# Substitutions in a minibinder against FN1762

The target was UPF0246 protein FN1762 from Fusobacterium nucleatum subsp. nucleatum.

Target sequence: MKIIFSPSKEMREENIFENKKIEFTESKFKDKTNILIKILSKKSINEIENIMKLKGELLNNTYKDIQNYDKLKYIPAISMYYGVSFKELELEDYSEKSLKYLKNNLLILSTLYGASLAFDLLKKYRLDMTMSITDKGLYNFWKKDVNDYISNILNKDEILLNLASSEFSKLIDNKKISMINIDFKEEEDGTYKSISIYSKKARGKFLNYLVKNQVSNLEEIIKIELDGYNINKDLSDEKNFIFTRKNS

Starting binder sequence: SEAEALRRATNLVQLLVYFKFEENGGHVSEAEIERIVARSMRRTGLDPRFADEMRGKARRSVRRLQ

Predicted structure:
Amino acid sequence: MKIIFSPSKEMREENIFENKKIEFTESKFKDKTNILIKILSKKSINEIENIMKLKGELLNNTYKDIQNYDKLKYIPAISMYYGVSFKELELEDYSEKSLKYLKNNLLILSTLYGASLAFDLLKKYRLDMTMSITDKGLYNFWKKDVNDYISNILNKDEILLNLASSEFSKLIDNKKISMINIDFKEEEDGTYKSISIYSKKARGKFLNYLVKNQVSNLEEIIKIELDGYNINKDLSDEKNFIFTRKNS
Amino acid sequence: SEAEALRRATNLVQLLVYFKFEENGGHVSEAEIERIVARSMRRTGLDPRFADEMRGKARRSVRRLQ
């Protein structure tokens, strides 16, 4: 079973695995990442401000990181990303089996890196899929390489679980790669809605559960009960596992 | 493709087996397995020659839930 996950905008430079017996790996698409960095490095600070909609200290730090990319610290992807979803992972408490599960089963999608394994060494960045920095857009820039990579690492009959947001899961060519979407909705008065912050937290908690229990089959996934969420019979189908809870 | 239809039918069988298992309080009859398999194959367009394989998958799912 393979899992795709979103990156986060919030990132840290701490490698919490520095003293662990873990093999770190290189990023998968270094030449394409370098093309994007070269494009960004040629932009003025005013151009970066307009493209990324940044101001103040965040703009200055983002511009500095672009100009100094070669000198940035390498951090394993799973330690570098530090947004809401990633904060739900009990990374310091994972067993050797759980760390192996992360290494072998998790893919983190990335605007700058395309796709990364959990222990691929990355550098912090700020880049969204909708930013206009390539002629045909970043979805077109990444689509072939990311889909070829995922197709090559999936074994025959292996399940691909989608825990990524739609911004990143749009990279996946549904005609070539069969995946199961895991979604979270809040129920209120017989209606269902997705709330971004709750969905991000639930995705993190769900991934944490999969990692801690080395979940490997669909029966285990279907019966997960987590943070009040249960799979919803009426909303779910063979491609979409919709977990719902009462909004309180 | 036929491989995609087989995968989708397998996912649907496992999903419908779970819901029936929960509804029944921890069991699924052979008659219910037959209906789940038939429904799943019809929904996904899977060739009827796979019916025995789908029944095998449905029975395996029931055992794993127990």

All structures and changes in binding described here were computed predictions, and none was checked by experiment.

## The first helix and its surroundings

The first step made R7L and L15K in the binder's first helix. Arg7 had touched target Ser178, while Leu15 had nestled among target Ile222, Ser236, Asp237 and Phe241. The variant scored far below the start and could not be placed reliably on the target. A charged lysine probably suited the partly hydrophobic pocket poorly.

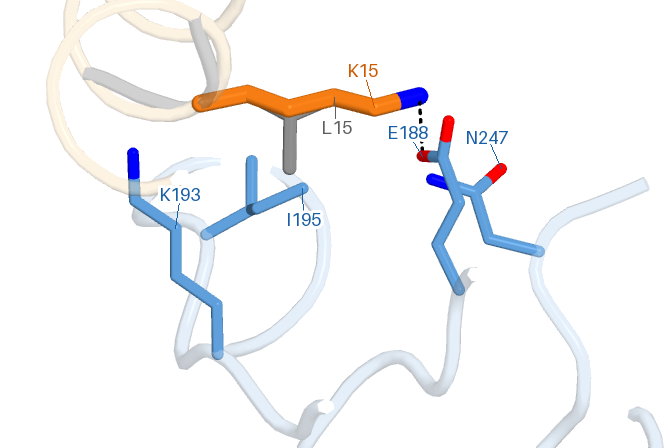
L15K is shown with the old binder overlaid on the new pose, the old side chain gray, the new one orange, and target Glu188, Lys193, Ile195 and Asn247 blue. These views use one predicted model apiece and draw its polar contacts as dashes; the text goes by what most predictions agree on, which may be fewer bonds.

The next step combined N11E, Y18V and R64Y. Asn11 had hydrogen-bonded to the backbone of target Glu238, Tyr18 had covered target Ile222, Lys223 and Ile231, and third-helix Arg64 had paired with target Glu219. A large predicted loss followed, with no dependable binding geometry. Lost aromatic packing and a more negative charge near target glutamates were both plausible causes.

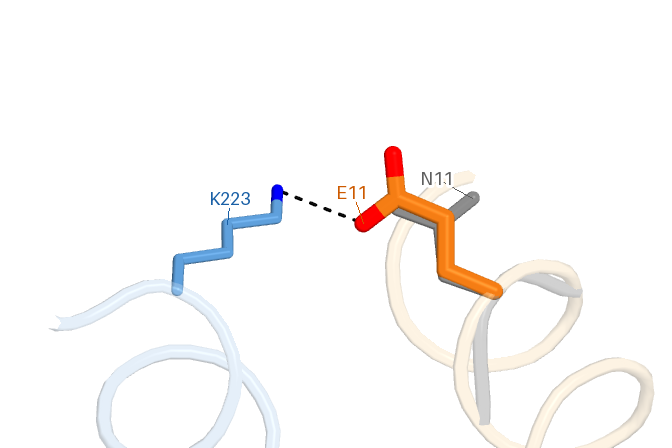
N11E is shown in an overlay with target Lys223.

N11R and Q14Y then replaced Asn11, which had also touched target Ile180 and Leu218, and Gln14, which had met target Leu218 and hydrogen-bonded to Glu219. This design was far superior by the score and became the running best. Arg11 kept the asparagine's contacts and added a hydrogen bond to target Ser178. Tyr14 lost its predecessor's hydrogen bond, but its ring may have covered target Leu218 better.

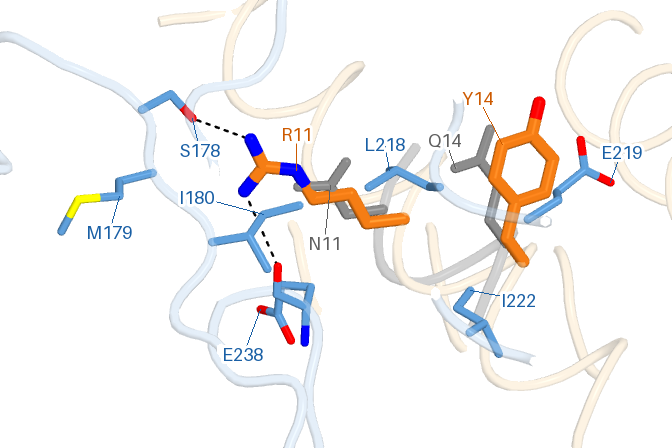
N11R and Q14Y appear with target Ser178, Ile180, Leu218, Glu219 and Glu238.

A5R, A9G and D47S altered two first-helix alanines and a loop aspartate, none in lasting contact with the target. The result scored below the running best. The new residues made no steady contacts either, while binder Arg8 and Arg43 lost packing against target Lys239 and Glu238, respectively. Flexible glycine may have loosened the helix.

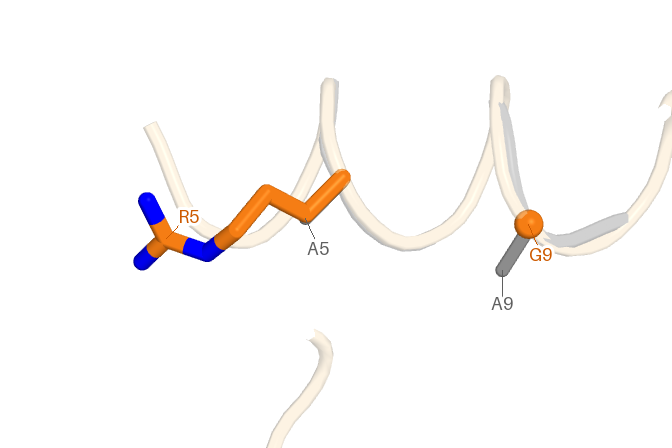
A5R and A9G are shown with no target residue near enough to draw.

## Around target Glu238 and Glu219

L6Y changed a residue with no steady target contact, and the accompanying R8L removed an arginine that had formed a salt bridge with target Glu238 while lying against Lys239. The pair gave a predicted gain and was carried forward. Tyr6 stayed off the interface, and Leu8 touched both target residues. Relieving repulsion from the lysine may have outweighed the lost salt bridge, although neither substitution was tested alone.

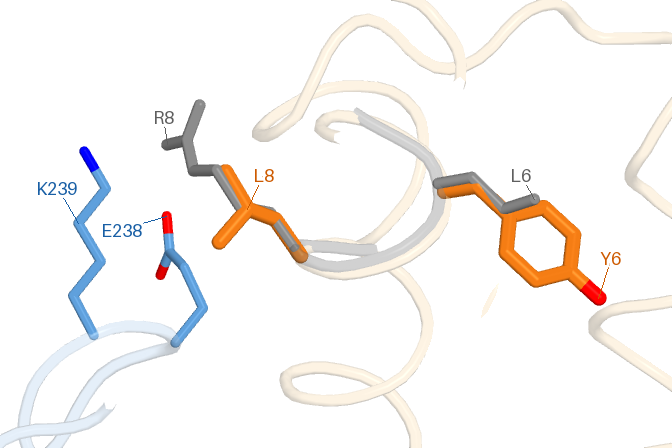
R8L and L6Y appear with target Glu238 and Lys239.

The following step made R11N, L12R and Y14I. Arg11 had bonded to target Ser178 and Glu238, Leu12 had grazed that glutamate, and Tyr14 had rested on target Leu218 and Glu219. Predicted affinity was essentially unchanged, so the running best stood. Asn11 gave up the serine bond, Arg12 formed a salt bridge with target Glu238, and Ile14 kept the tyrosine's partners. Gains and losses perhaps cancelled.

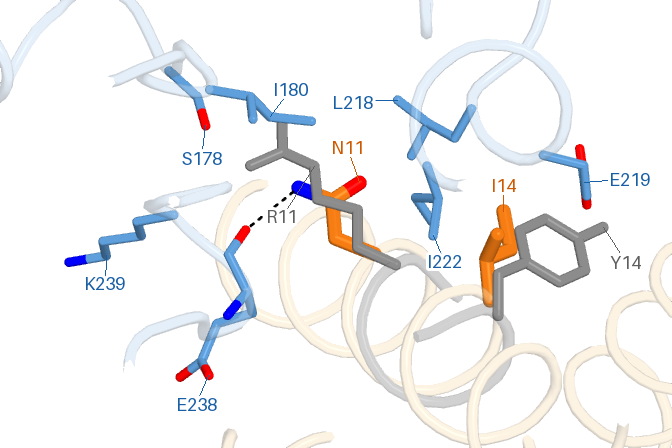
R11N and Y14I are shown among target Ser178, Ile180, Leu218, Glu219 and Glu238.

L12P and Y14H revisited the leucine beside target Glu238 and the tyrosine on target Leu218 and Glu219. Together they were expected to reduce affinity sharply, and no trustworthy complex emerged. Proline, which lacks a backbone amide hydrogen, probably disrupted the helix, while histidine offered less hydrophobic surface.

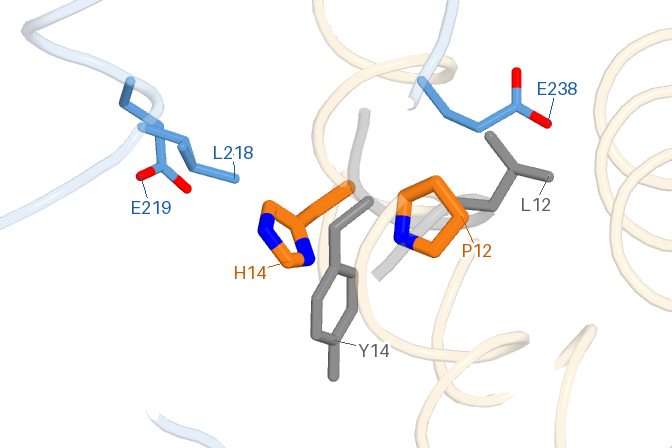
Y14H and L12P are shown in an overlay with target Leu218, Glu219 and Glu238.

L8N and R64N replaced the leucine lying on target Glu238 and Lys239 and the arginine paired with target Glu219. The variant was inferior by the score. Asn8 retained only the Glu238 contact, and Asn64 merely brushed target Glu219 and Lys223. Either reduced packing or the missing salt bridge could have been responsible.

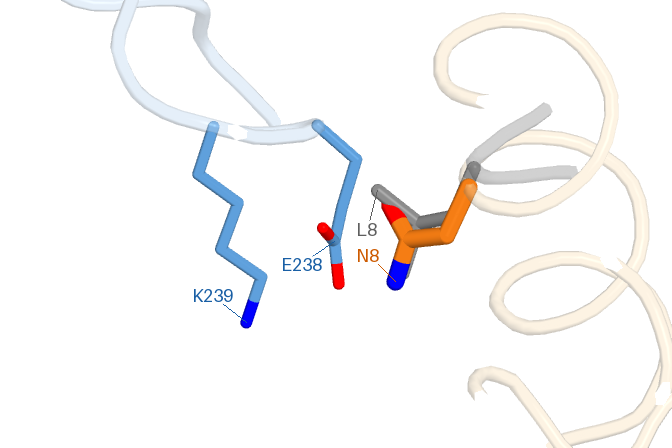
L8N appears beside target Glu238 and Lys239.

## Around target Ile222 and Ile231

L15Y and F19Y put tyrosines where Leu15 had met target Ile222, Asp237 and Phe241, and where Phe19 had lain along target Ile231, Asn232 and Lys233. The predicted loss was large, and the binder's placement became uncertain. Tyr15 may have been too bulky for its pocket, though the added hydroxyl at position 19 could also have mattered.

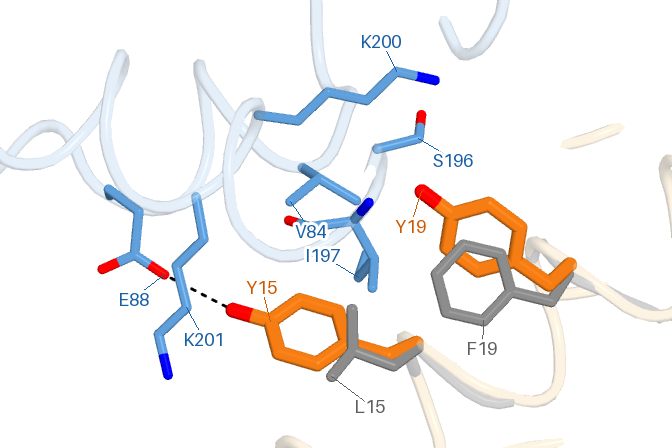
L15Y and F19Y are shown in an overlay with target Val84, Glu88, Ile197 and Lys200.

R7E and Y18D came next. Arg7 by then only skimmed target Lys156 and Asp157, whereas Tyr18 still covered target Ile222, Lys223 and Ile231. This step scored far below the running best, without a convincing bound arrangement. A short, charged aspartate was probably a poor replacement for a ring lying across isoleucines.

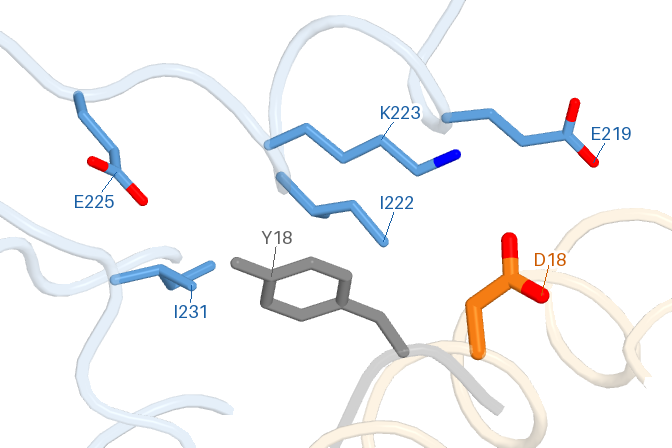
Y18D appears with target Ile222, Lys223 and Ile231.

Y14N and R43H replaced the tyrosine on target Leu218 and Glu219 and the second-helix arginine salt-bridged to target Glu238. The design was far inferior by the score. Asn14 scarcely reached the target, His43 offered only a hydrogen bond to Glu238, and binder Arg11 lost its hold on that glutamate. Two neighbouring anchors seemed to have weakened together.

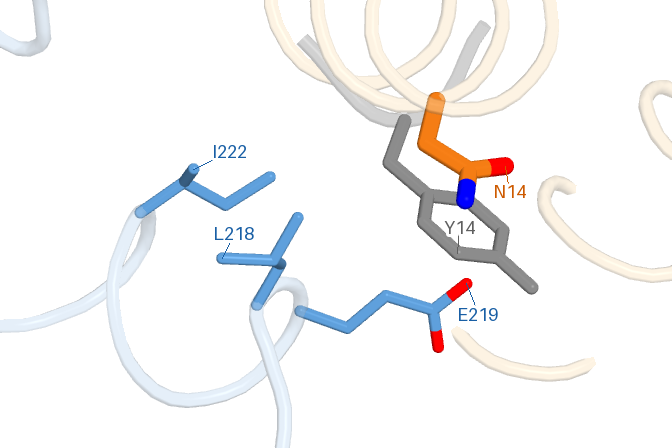
Y14N is shown near target Leu218, Glu219 and Ile222.

R7W and L15F introduced aromatic rings at peripheral Arg7 and at Leu15, which had sat against target Ile222, Asp237 and Phe241. A large predicted loss resulted, and the modelled pose was unreliable. As with tyrosine, crowding at position 15 was a reasonable explanation, but the tryptophan's effect could not be separated.

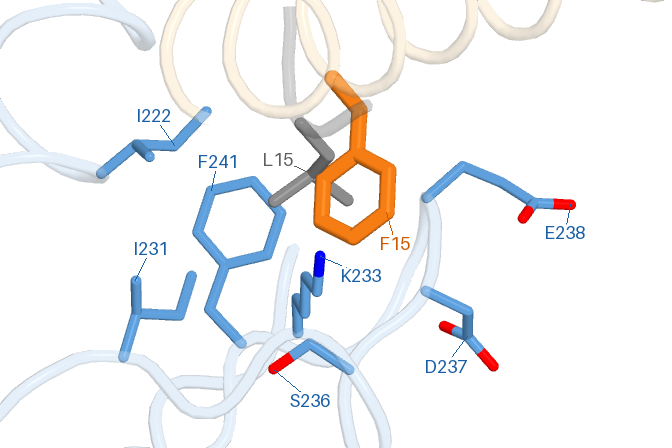
L15F appears among target Ile222, Ile231, Asp237 and Phe241.

## Across the site, from target Ile180 to Lys233

R11N and Y14I returned, now with H27S. Arg11 had bonded to target Ser178 and Glu238, Tyr14 had covered target Leu218 and Glu219, and loop residue His27 had no steady partner. The design scored slightly above the running best and replaced it. Asn11 kept the backbone bond to target Glu238, Ile14 kept the packing, and binder Leu12, Leu15 and Ser61 gained contacts with target Glu238, Ser236 and Glu219, respectively. The fit may have been a little closer; Ser27 made no contact that explained the gain.

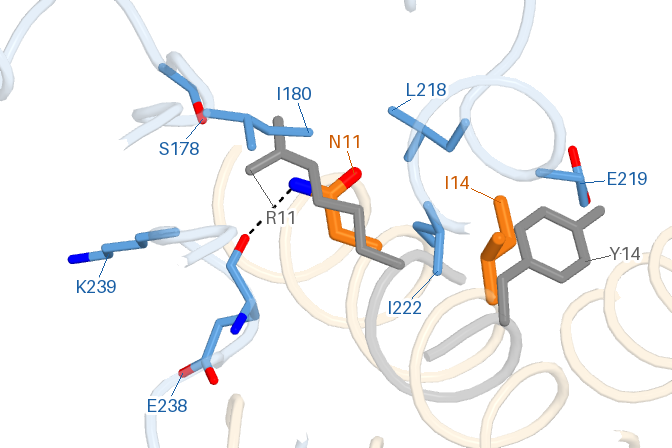
R11N and Y14I appear with target Ile180, Leu218, Glu219 and Glu238.

R7L and F19E changed an arginine that now grazed target Ser178 and a phenylalanine resting on target Ile231 and Lys233. They were expected to reduce affinity greatly. Leu7 reached target Asp157, while Glu19 lost Ile231 and sat near the like charge of target Asp234. Binder Leu15 also left target Ile222 and Phe241, suggesting that the disturbance had spread to the hydrophobic centre.

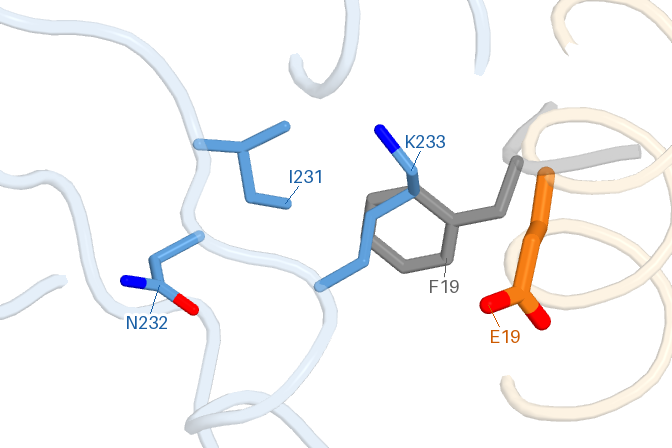
F19E is shown beside target Ile231, Asn232 and Lys233.

N11K and E23Q replaced the asparagine bonded to the backbone of target Glu238 and the first-helix glutamate paired with target Lys233. The variant scored far below the running best. Lys11 bonded instead to target Ser178 and the Met179 backbone, and Gln23 had no lasting contact. Because arginine had been tolerated at position 11, the lost interactions were a likelier cause than positive charge there.

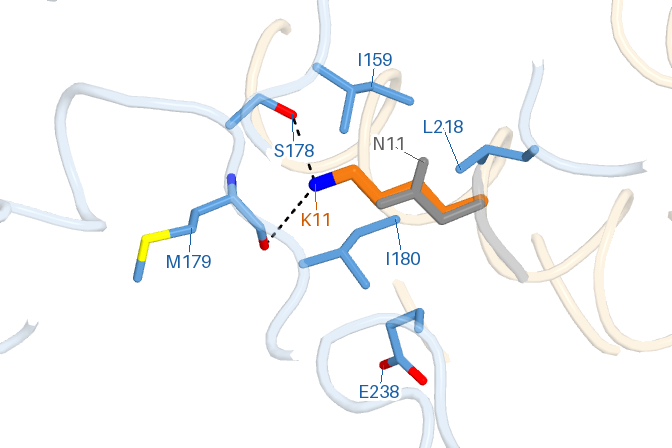
N11K appears with target Ile159, Ser178, Met179, Ile180 and Glu238.

Another step combined L12Y, L15V and R43N. Leu12 and Arg43 had both contacted target Glu238, and Leu15 had filled the pocket by target Ile222 and Phe241. The outcome was a large predicted loss. Tyr12 still touched the glutamate, but Val15 reached only Phe241, Asn43 disengaged, and binder Asn11 lost its backbone bond to the target. The shorter side chains probably could not span the gap.

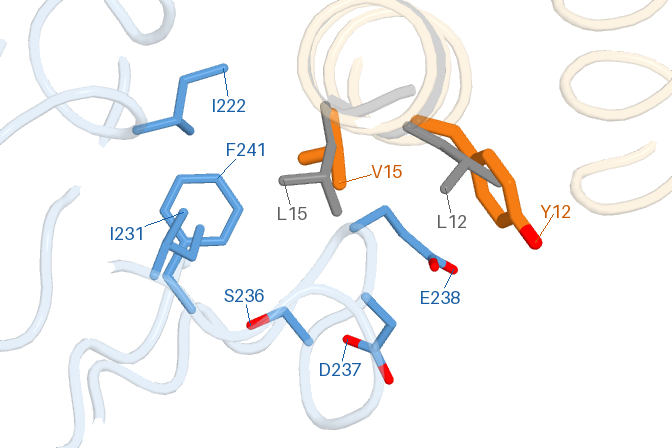
L15V and L12Y are shown with target Ile222, Ser236, Glu238 and Phe241.

## The whole interface

The best design carried L6Y, R8L, Q14I and H27S, with position 11 restored to asparagine. It scored far above the start and had a confidently predicted interface.

Final binder sequence: SEAEAYRLATNLVILLVYFKFEENGGSVSEAEIERIVARSMRRTGLDPRFADEMRGKARRSVRRLQ

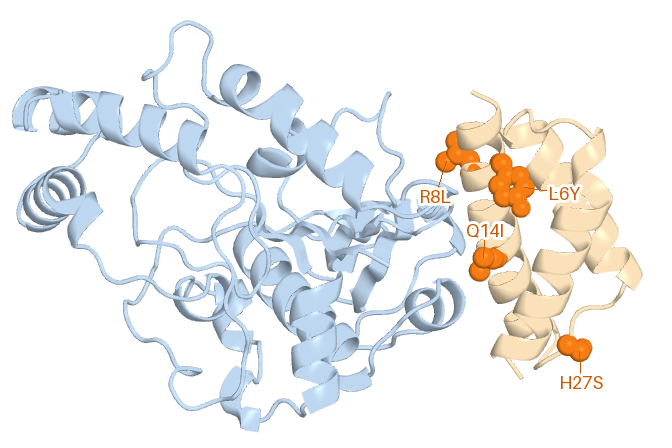
The final complex shows the target in pale blue and the binder in pale orange, with side chains that differ from the start as orange spheres.

Because substitutions came in groups, preferences at single positions remained inferences. The predictions favored a first helix with leucine at position 15 against target Ile222 and Phe241, and aromatic Tyr18 and Phe19 around target Ile231. They also favored isoleucine or tyrosine at position 14 over target Leu218, leucine at position 8 beside target Lys239, and asparagine or arginine at position 11 bonding to the backbone of target Glu238.

Around this centre, the favored designs kept salt bridges from binder Glu23, Arg43 and Arg64 to target Lys233, Glu238 and Glu219, respectively. The predictions went against variants that removed those pairs, resized or charged position 15, made positions 18 or 19 acidic, placed asparagine at 8 or 14, or put proline or glycine into the first helix.